The target was a PqqD family protein from Bacteria division WOR-3.

Target sequence: MENPLPQILAKDPRYKSEAYVFVHDALGYTWQRLEQRRHVTGRELLEGIKDLALKRYGQMAHAVLRSWGVRTTDDFGNLVFNLVDAGLLSKTEEDRIEDFHAVYDFDDAFVGSYDIGDSSRTE

Starting nanobody, numbered sequentially along the chain: QVQLQESGGGLVQAGGSLKLSCTASGLTYRIAFAGWFRQIARKKREFVASIDWRDGSTNYLDSVKGRFIISRDDAKNTLYLQMNSLKPEDTAVYYCAALASKNPEVYENGKQYWGQGTQVTVSS

The two are predicted to dock like this:
């Protein structure tokens, strides 16, 4: 089977391929952390996204996500449903794009997570 | 020891300009991605501008777009923020930040660095 990501990118040019790879990683990350191995809801995915982005990029996560075209949690909804439309993810009847609407602000989630006085600290 | 050192802050009248600099020293790896953030008094720290070291592409907070210009000097490991048409609302402590990576094509987790901040005060 051919990789459908180039077709997704051509159809929806808002997002870089890195955004789709990240969402895919975040889905697996979230799935592994569930007490029961079941379908991950949109809200659970958004919490996993927040946690994984902080682990990978720290407070820079907002800037990194913006560089991929992702500015709000709504954008993660668009990414997920583009993957579903392309057959790369499945959804249940309970999964709605509205679950991603305005769930958290990226400055609150990523930038506000650290004290301002932690300059020059190595991670 | 890795250090990011900001400079260029100060007091300026509304409508004026300032240029901030941020020089990285002690890096083992190359900068892959860098940006500026600010802390306005009594508000959360917020994203201002970023530059991807790989291709030079930039992003801006909507309220500064067209007024602020982020740039870099790769040879000096230096990040700049040219701030034009300054408004009292731009008054804040400005912080530079960088992600450094062995392979700039892949951002490495845990290699994030921050400066200590420089005060910019815009008087009306």
């Amino acid at each position: 089977m051919e990789n459908p990501l180039p077709q997704i990118l051509a159809k929806d040019p808002r997002y870089k391929s890195e955004a789709y790879v990240f969402v895919h990683d975040a889905l697996g990350y979230t799935w592994q952390r569930l007490e029961q191995r079941r379908h991950v809801t949109g809200r659970e995915l958004l919490e996993g996204i927040k946690d994984l982005a902080l682990k990978r990029y720290g407070q820079m996560a907002h800037a990194v996500l913006r560089s991929w075209g992702v500015r709000t949690t709504d954008d993660f909804g668009n990414l997920v449903f583009n993957l579903v439309d392309a057959g790369l993810l499945s959804k249940t009847e309970e999964d709605r794009i509205e679950d991603f609407h305005a769930v958290y602000d990226f400055d609150d989630a990523f930038v506000g997570s650290y004290d301002i006085g932690d300059s020059s600290r190595t991670e | 020891q890795v250090q990011l050192q900001e400079s260029g802050g100060g007091l300026v009248q509304a409508g004026g300009s300032l240029k901030l600099s941020c020089t990285a020293s002690g890096l083992t790896y190359r900068i892959a991605f860098a940006g500026w953030f600010r802390q306005i008094a009594r508000k959360k720290r917020e994203f201002v501008a970023s530059i991807d070291w790989r291709d030079g592409s930039t992003n801006y907070l909507d309220s500064v777009k067209g007024r602020f210009i982020i740039s870099r000097d790769d040879a000096k490991n230096t990040l700049y923020l040219q701030m034009n048409s300054l408004k009292p609302e731009d008054t804040a402590v400005y912080y530079c930040a960088a992600l450094a990576s062995k392979n700039p094509e892949v951002y490495e987790n845990g290699k994030q660095y921050w400066g200590q901040g420089t005060q910019v005060t815009v008087s009306s």

All structures and outcomes here were computed, and none was tested by experiment.

The first trial changed S to I at position 57 in CDR2 and L to F at position 99 in CDR3, after which predicted binding was reduced. Position 57 still only grazed target K16, while the new ring settled against target Y57. This added contact did not explain the loss, and both changes were dropped.

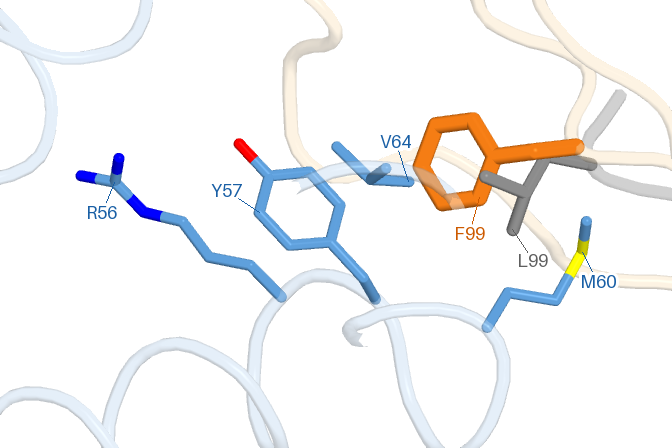
L to F at position 99 near target Y57, M60 and V64, with the old side chain gray, the new one orange and target residues blue. Throughout, dashed lines are the polar contacts of just the one model drawn; only those that persist from model to model count as bonds in the text.

With Q to L at position 112 in CDR3, predicted recognition was poorer than in the working design. Leucine still rested against target G58 and M60, but could not make glutamine's hydrogen bonds to the backbone of target Q59 and M60. The amide probably mattered.

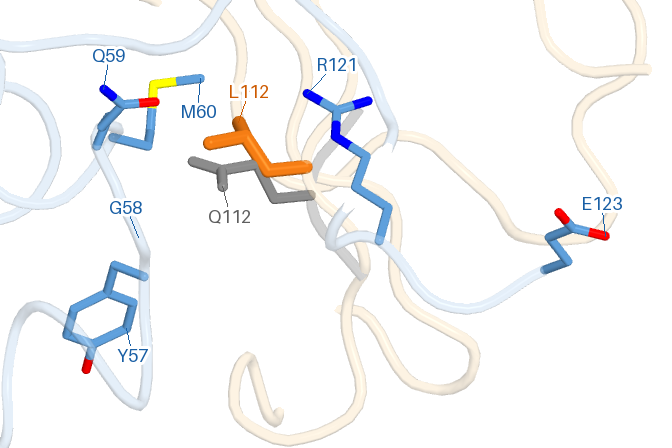
Q to L at position 112 near target G58, Q59 and M60.

When A to I at position 97 and L to I at position 99 were introduced in CDR3, the target was predicted to find a far looser partner. No reliable binding arrangement emerged. Alanine had already met target M60, so branched isoleucines may have crowded that spot.

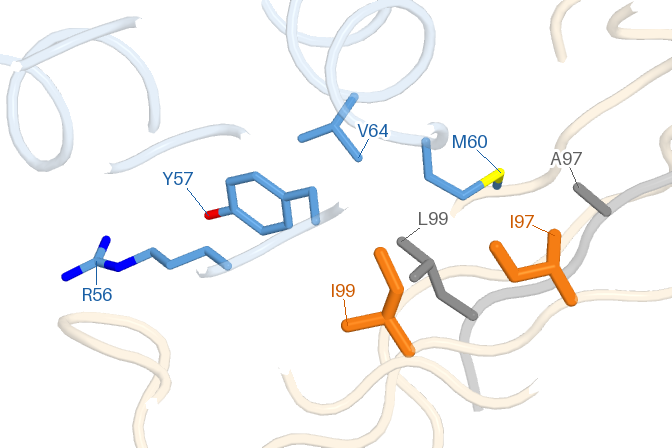
A to I at position 97 and L to I at position 99 near target Y57, M60 and V64.

After S to N at position 50 in CDR2 and Y to H at position 113 in CDR3, the modelled interface was plausibly far less stable. The binder could not be placed with confidence. Serine had only brushed target A63 and tyrosine had no steady contact, leaving the cause unclear.

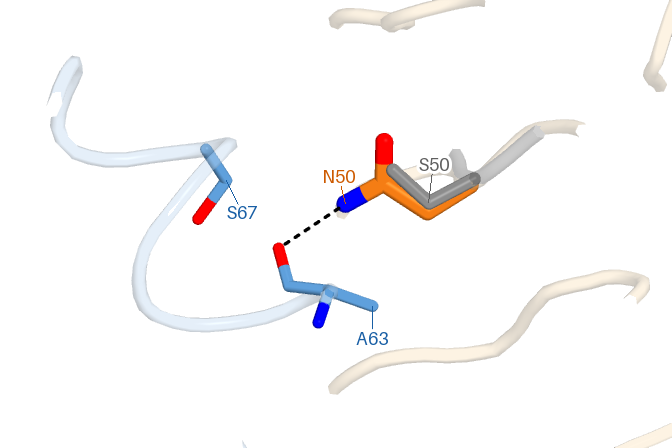
S to N at position 50 near target A63 and S67.

Changing A to N at position 32 in CDR1 and R to S at position 54 in CDR2 yielded a binder predicted to be about equivalent to the working design. Position 32 stayed clear of the target, and arginine had only skimmed target E18, so little was apparently at stake. Neither change was kept.

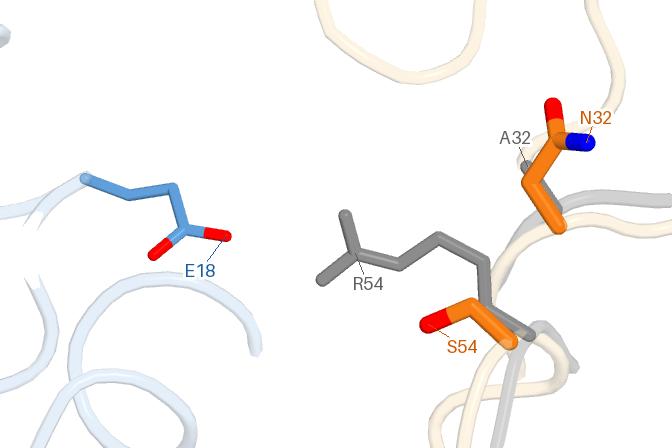
A to N at position 32 and R to S at position 54, with target E18.

Following Y to W at position 107 and G to V at position 110 in CDR3, predicted binding was enhanced. Tryptophan retained tyrosine's contacts with target Y57 and V64, and valine lightly touched target R56. The broader ring may have covered the hydrophobic patch better, or valine may have stiffened the loop. Both entered the working design.

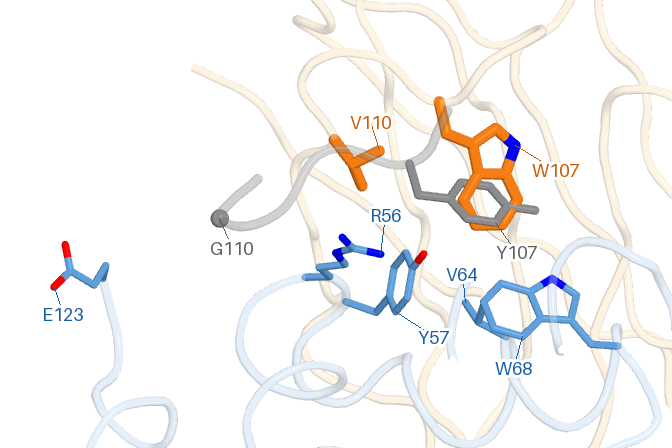
Y to W at position 107 and G to V at position 110 near target R56, Y57, V64 and W68.

With Q to V at position 112, predicted recognition was poorer. Valine lay against target Y57 and M60, but the hydrogen bonds to the target backbone vanished, as they had with leucine. Binder N59 also lost its hydrogen bonds to target R66. Glutamine was retained.

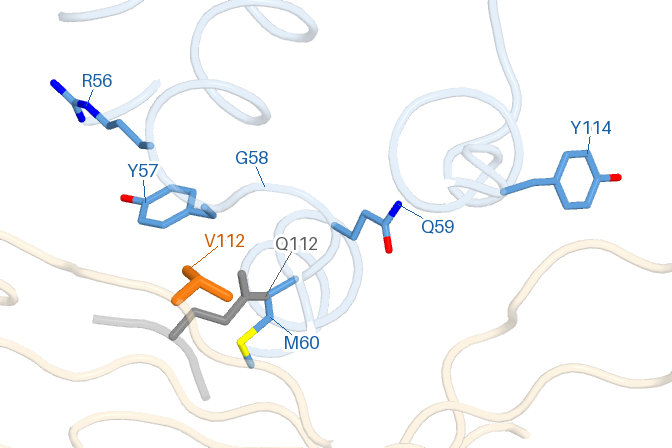
Q to V at position 112 near target Y57, Q59 and M60.

Given F to Y at position 33 in CDR1 and A to M at position 97, the binder was expected to be a far looser partner. Tyrosine added a hydrogen bond to the backbone of target A63, and methionine still met target M60. However, the binder shifted, and its framework lost contact with target V111 and D108, suggesting too much added bulk.

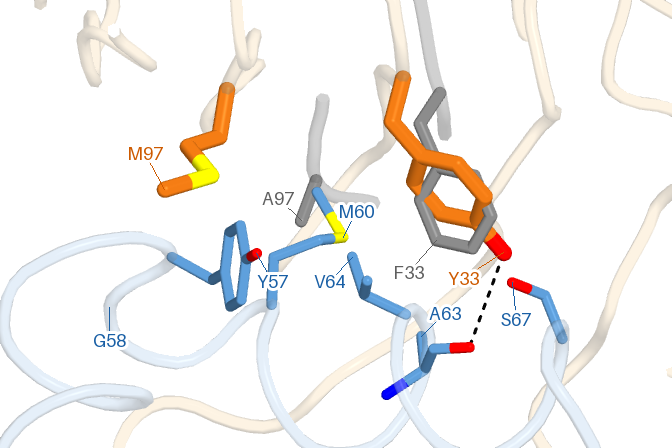
F to Y at position 33 and A to M at position 97 near target M60, A63, V64 and S67.

After S to Y at position 50 and N to R at position 59 in CDR2, the modelled interface was plausibly much less stable. Asparagine had hydrogen-bonded to target R66, whereas arginine brought positive charge beside target R66 and R71. Tyrosine pressed against target A63 and S67, and the binder moved. Repulsion, crowding or both could have been responsible.

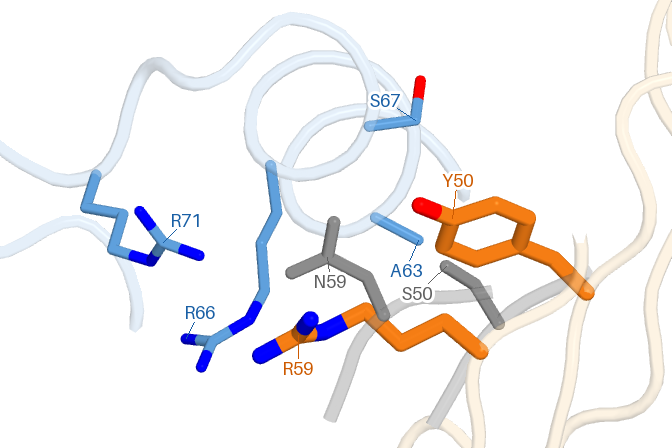
S to Y at position 50 and N to R at position 59 near target A63, R66, S67 and R71.

Changing F to Y at position 33 and S to R at position 57 yielded a far looser binder in the prediction. No dependable complex was found. The hydroxyl may have fitted poorly against the target helix around A63, or arginine may have been repelled by target K16.

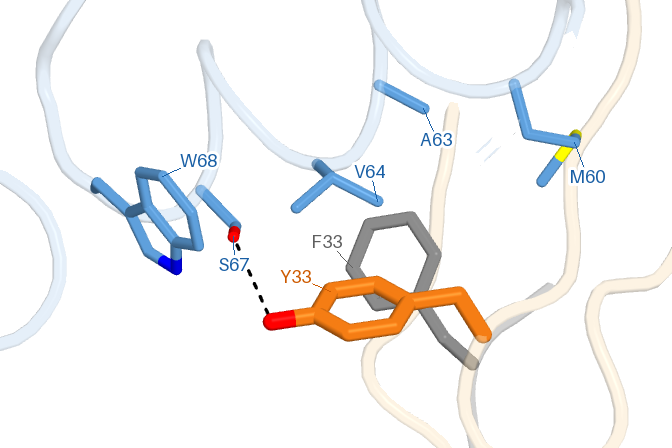
F to Y at position 33 near target M60, A63, V64 and S67.

Following N to Y at position 59 and L to F at position 99, predicted binding was greatly reduced. The binder's placement became uncertain. Asparagine had hydrogen-bonded to target R66 and leucine had rested on target M60, and larger rings perhaps fitted poorly at one or both sites.

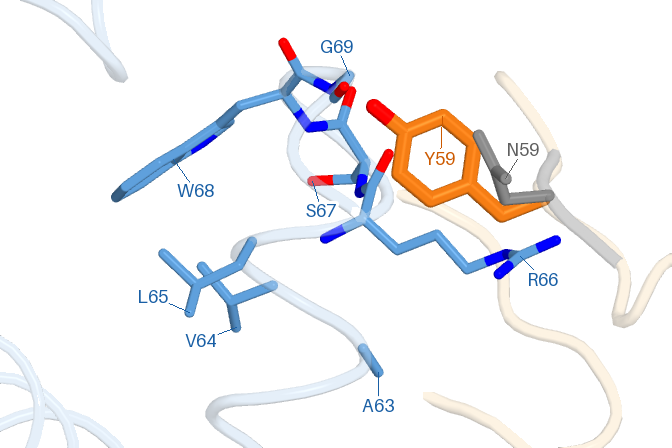
N to Y at position 59 near target R66 and S67, with the variant laid onto the earlier design's pose.

With E to A at position 108 in CDR3, predicted recognition improved. Glutamate had made no steady contact, while alanine lay at the edge of target D25 and R56. Removing a negative charge near that aspartate plausibly allowed a closer approach. Binder D52 and D55 also gained salt bridges to target K16, although some contacts elsewhere lapsed. Alanine joined the working design.

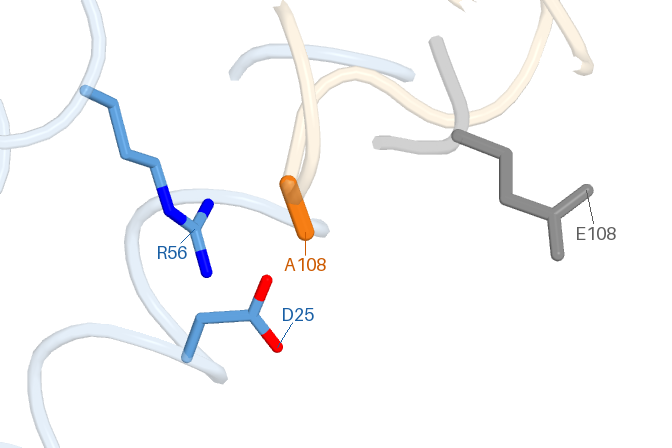
E to A at position 108 near target D25 and R56, with the old binder laid onto the new pose.

With A to E at position 97 and K to G at position 111 in CDR3, the target was predicted to find a looser partner. Glutamate hydrogen-bonded to target Q59 but put a charge against hydrophobic target M60, with which binder Q112 lost contact. Position 111 made no steady contact, though glycine might have loosened the loop. Both were discarded.

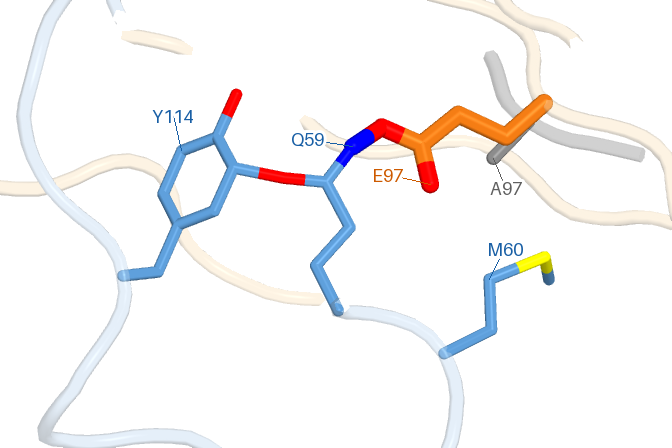
A to E at position 97 near target Q59 and M60.

After F to L at position 33 and R to P at position 54, the modelled interface was plausibly about as stable as before. Leucine kept hydrophobic contact with target A63 and V64, while proline gave up a salt bridge to target E18. The binder shifted, and renewed framework contacts with target V111 and D108 may have compensated. The working design was unchanged.

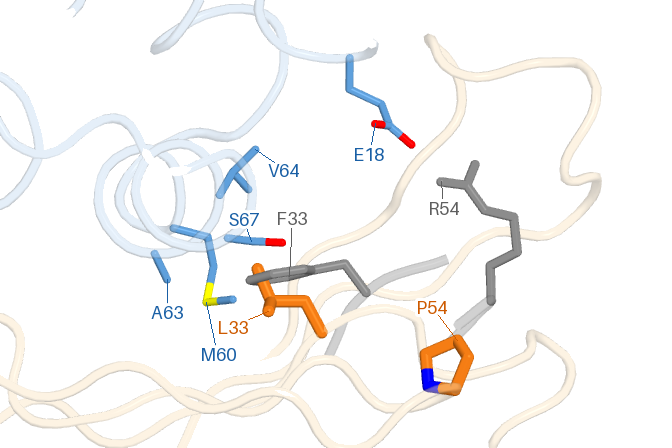
F to L at position 33 and R to P at position 54 near target E18, M60, A63 and V64.

Changing A to I at position 32 and P to I at position 104 in CDR3 yielded a binder predicted to be tighter. Neither position touched the target steadily before or after, so contacts did not explain the gain, though loop shape might have. Both were carried forward.

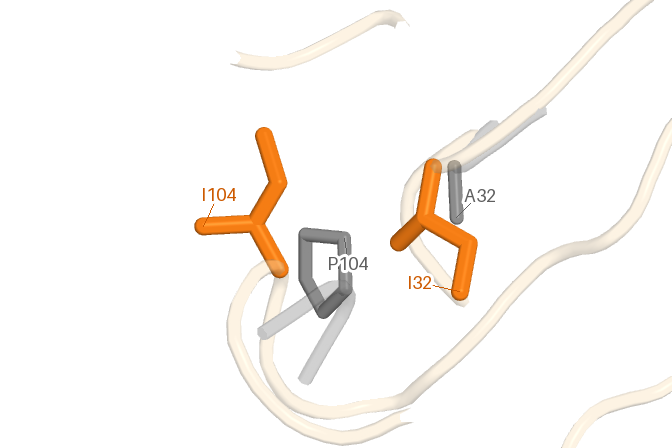
A to I at position 32 and P to I at position 104, with no target residue close enough to be drawn.

Following F to V at position 33 and S to R at position 57, predicted binding fell sharply. Valine scarcely reached target A63 and V64, which phenylalanine had covered. Arginine replaced a hydrogen bond to target K16 with a like charge beside it, and the binder shifted. Either change could have been costly.

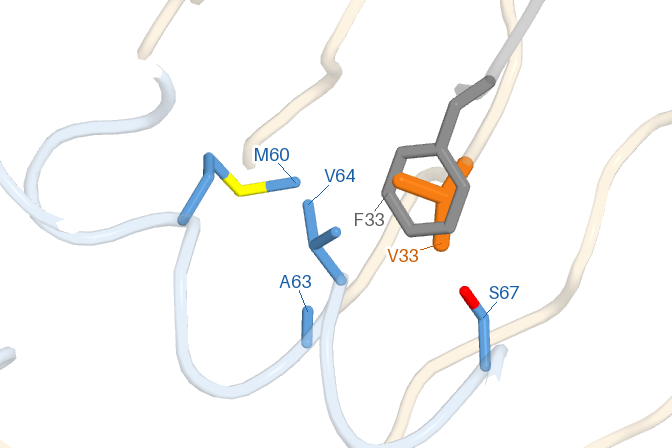
F to V at position 33 near target M60, A63, V64 and S67.

With V to M at position 110 and Q to F at position 112, predicted recognition was far poorer. Methionine preserved valine's contact with target Y57. Phenylalanine met target M60 but lost glutamine's hydrogen bond, by then made to the backbone of target R56. This echoed the earlier losses at position 112, although methionine may have contributed.

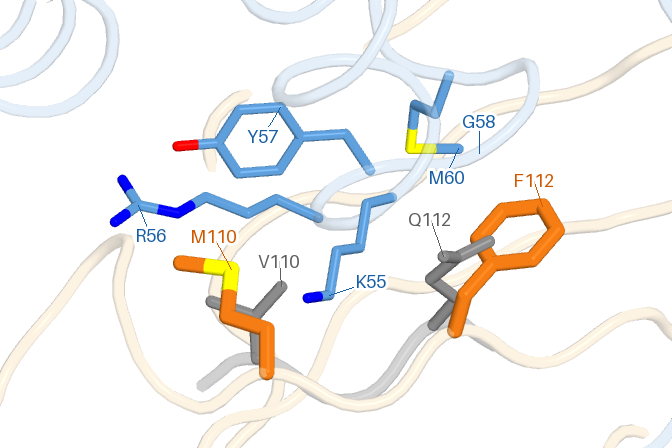
V to M at position 110 and Q to F at position 112 near target R56, Y57 and M60.

The best design, predicted to bind far better than the start, carried I32, I104, W107, A108 and V110.

Final sequence: QVQLQESGGGLVQAGGSLKLSCTASGLTYRIIFAGWFRQIARKKREFVASIDWRDGSTNYLDSVKGRFIISRDDAKNTLYLQMNSLKPEDTAVYYCAALASKNIEVWANVKQYWGQGTQVTVSS

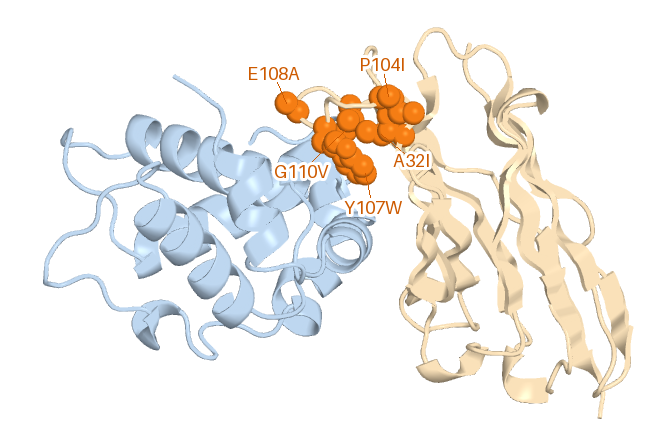
The final complex, with the target pale blue, the binder pale orange and side chains that differ from the start as orange spheres.

Overall, the predictions favored hydrophobic cover for target Y57, M60, A63, V64 and W68. Binder F33, L99, W107 and V110 supplied it, along with framework F37 and F47 and a small alanine at position 97. Around this patch, they favored a side chain able to hydrogen-bond to the target backbone at binder position 112, and a small, uncharged one at 108. Target K16 was met by acidic D52 and D55 and polar S57 of the binder, and target R66 by the binder's neutral N59 and the backbone of its Y60.

The clearest thing to avoid was a hydrophobic replacement for binder Q112. Paired changes also argued, less firmly, against arginine at binder positions 57 and 59, which faced positive target residues, against larger side chains at 50 and 97, against replacing L99, and against tyrosine or valine at 33.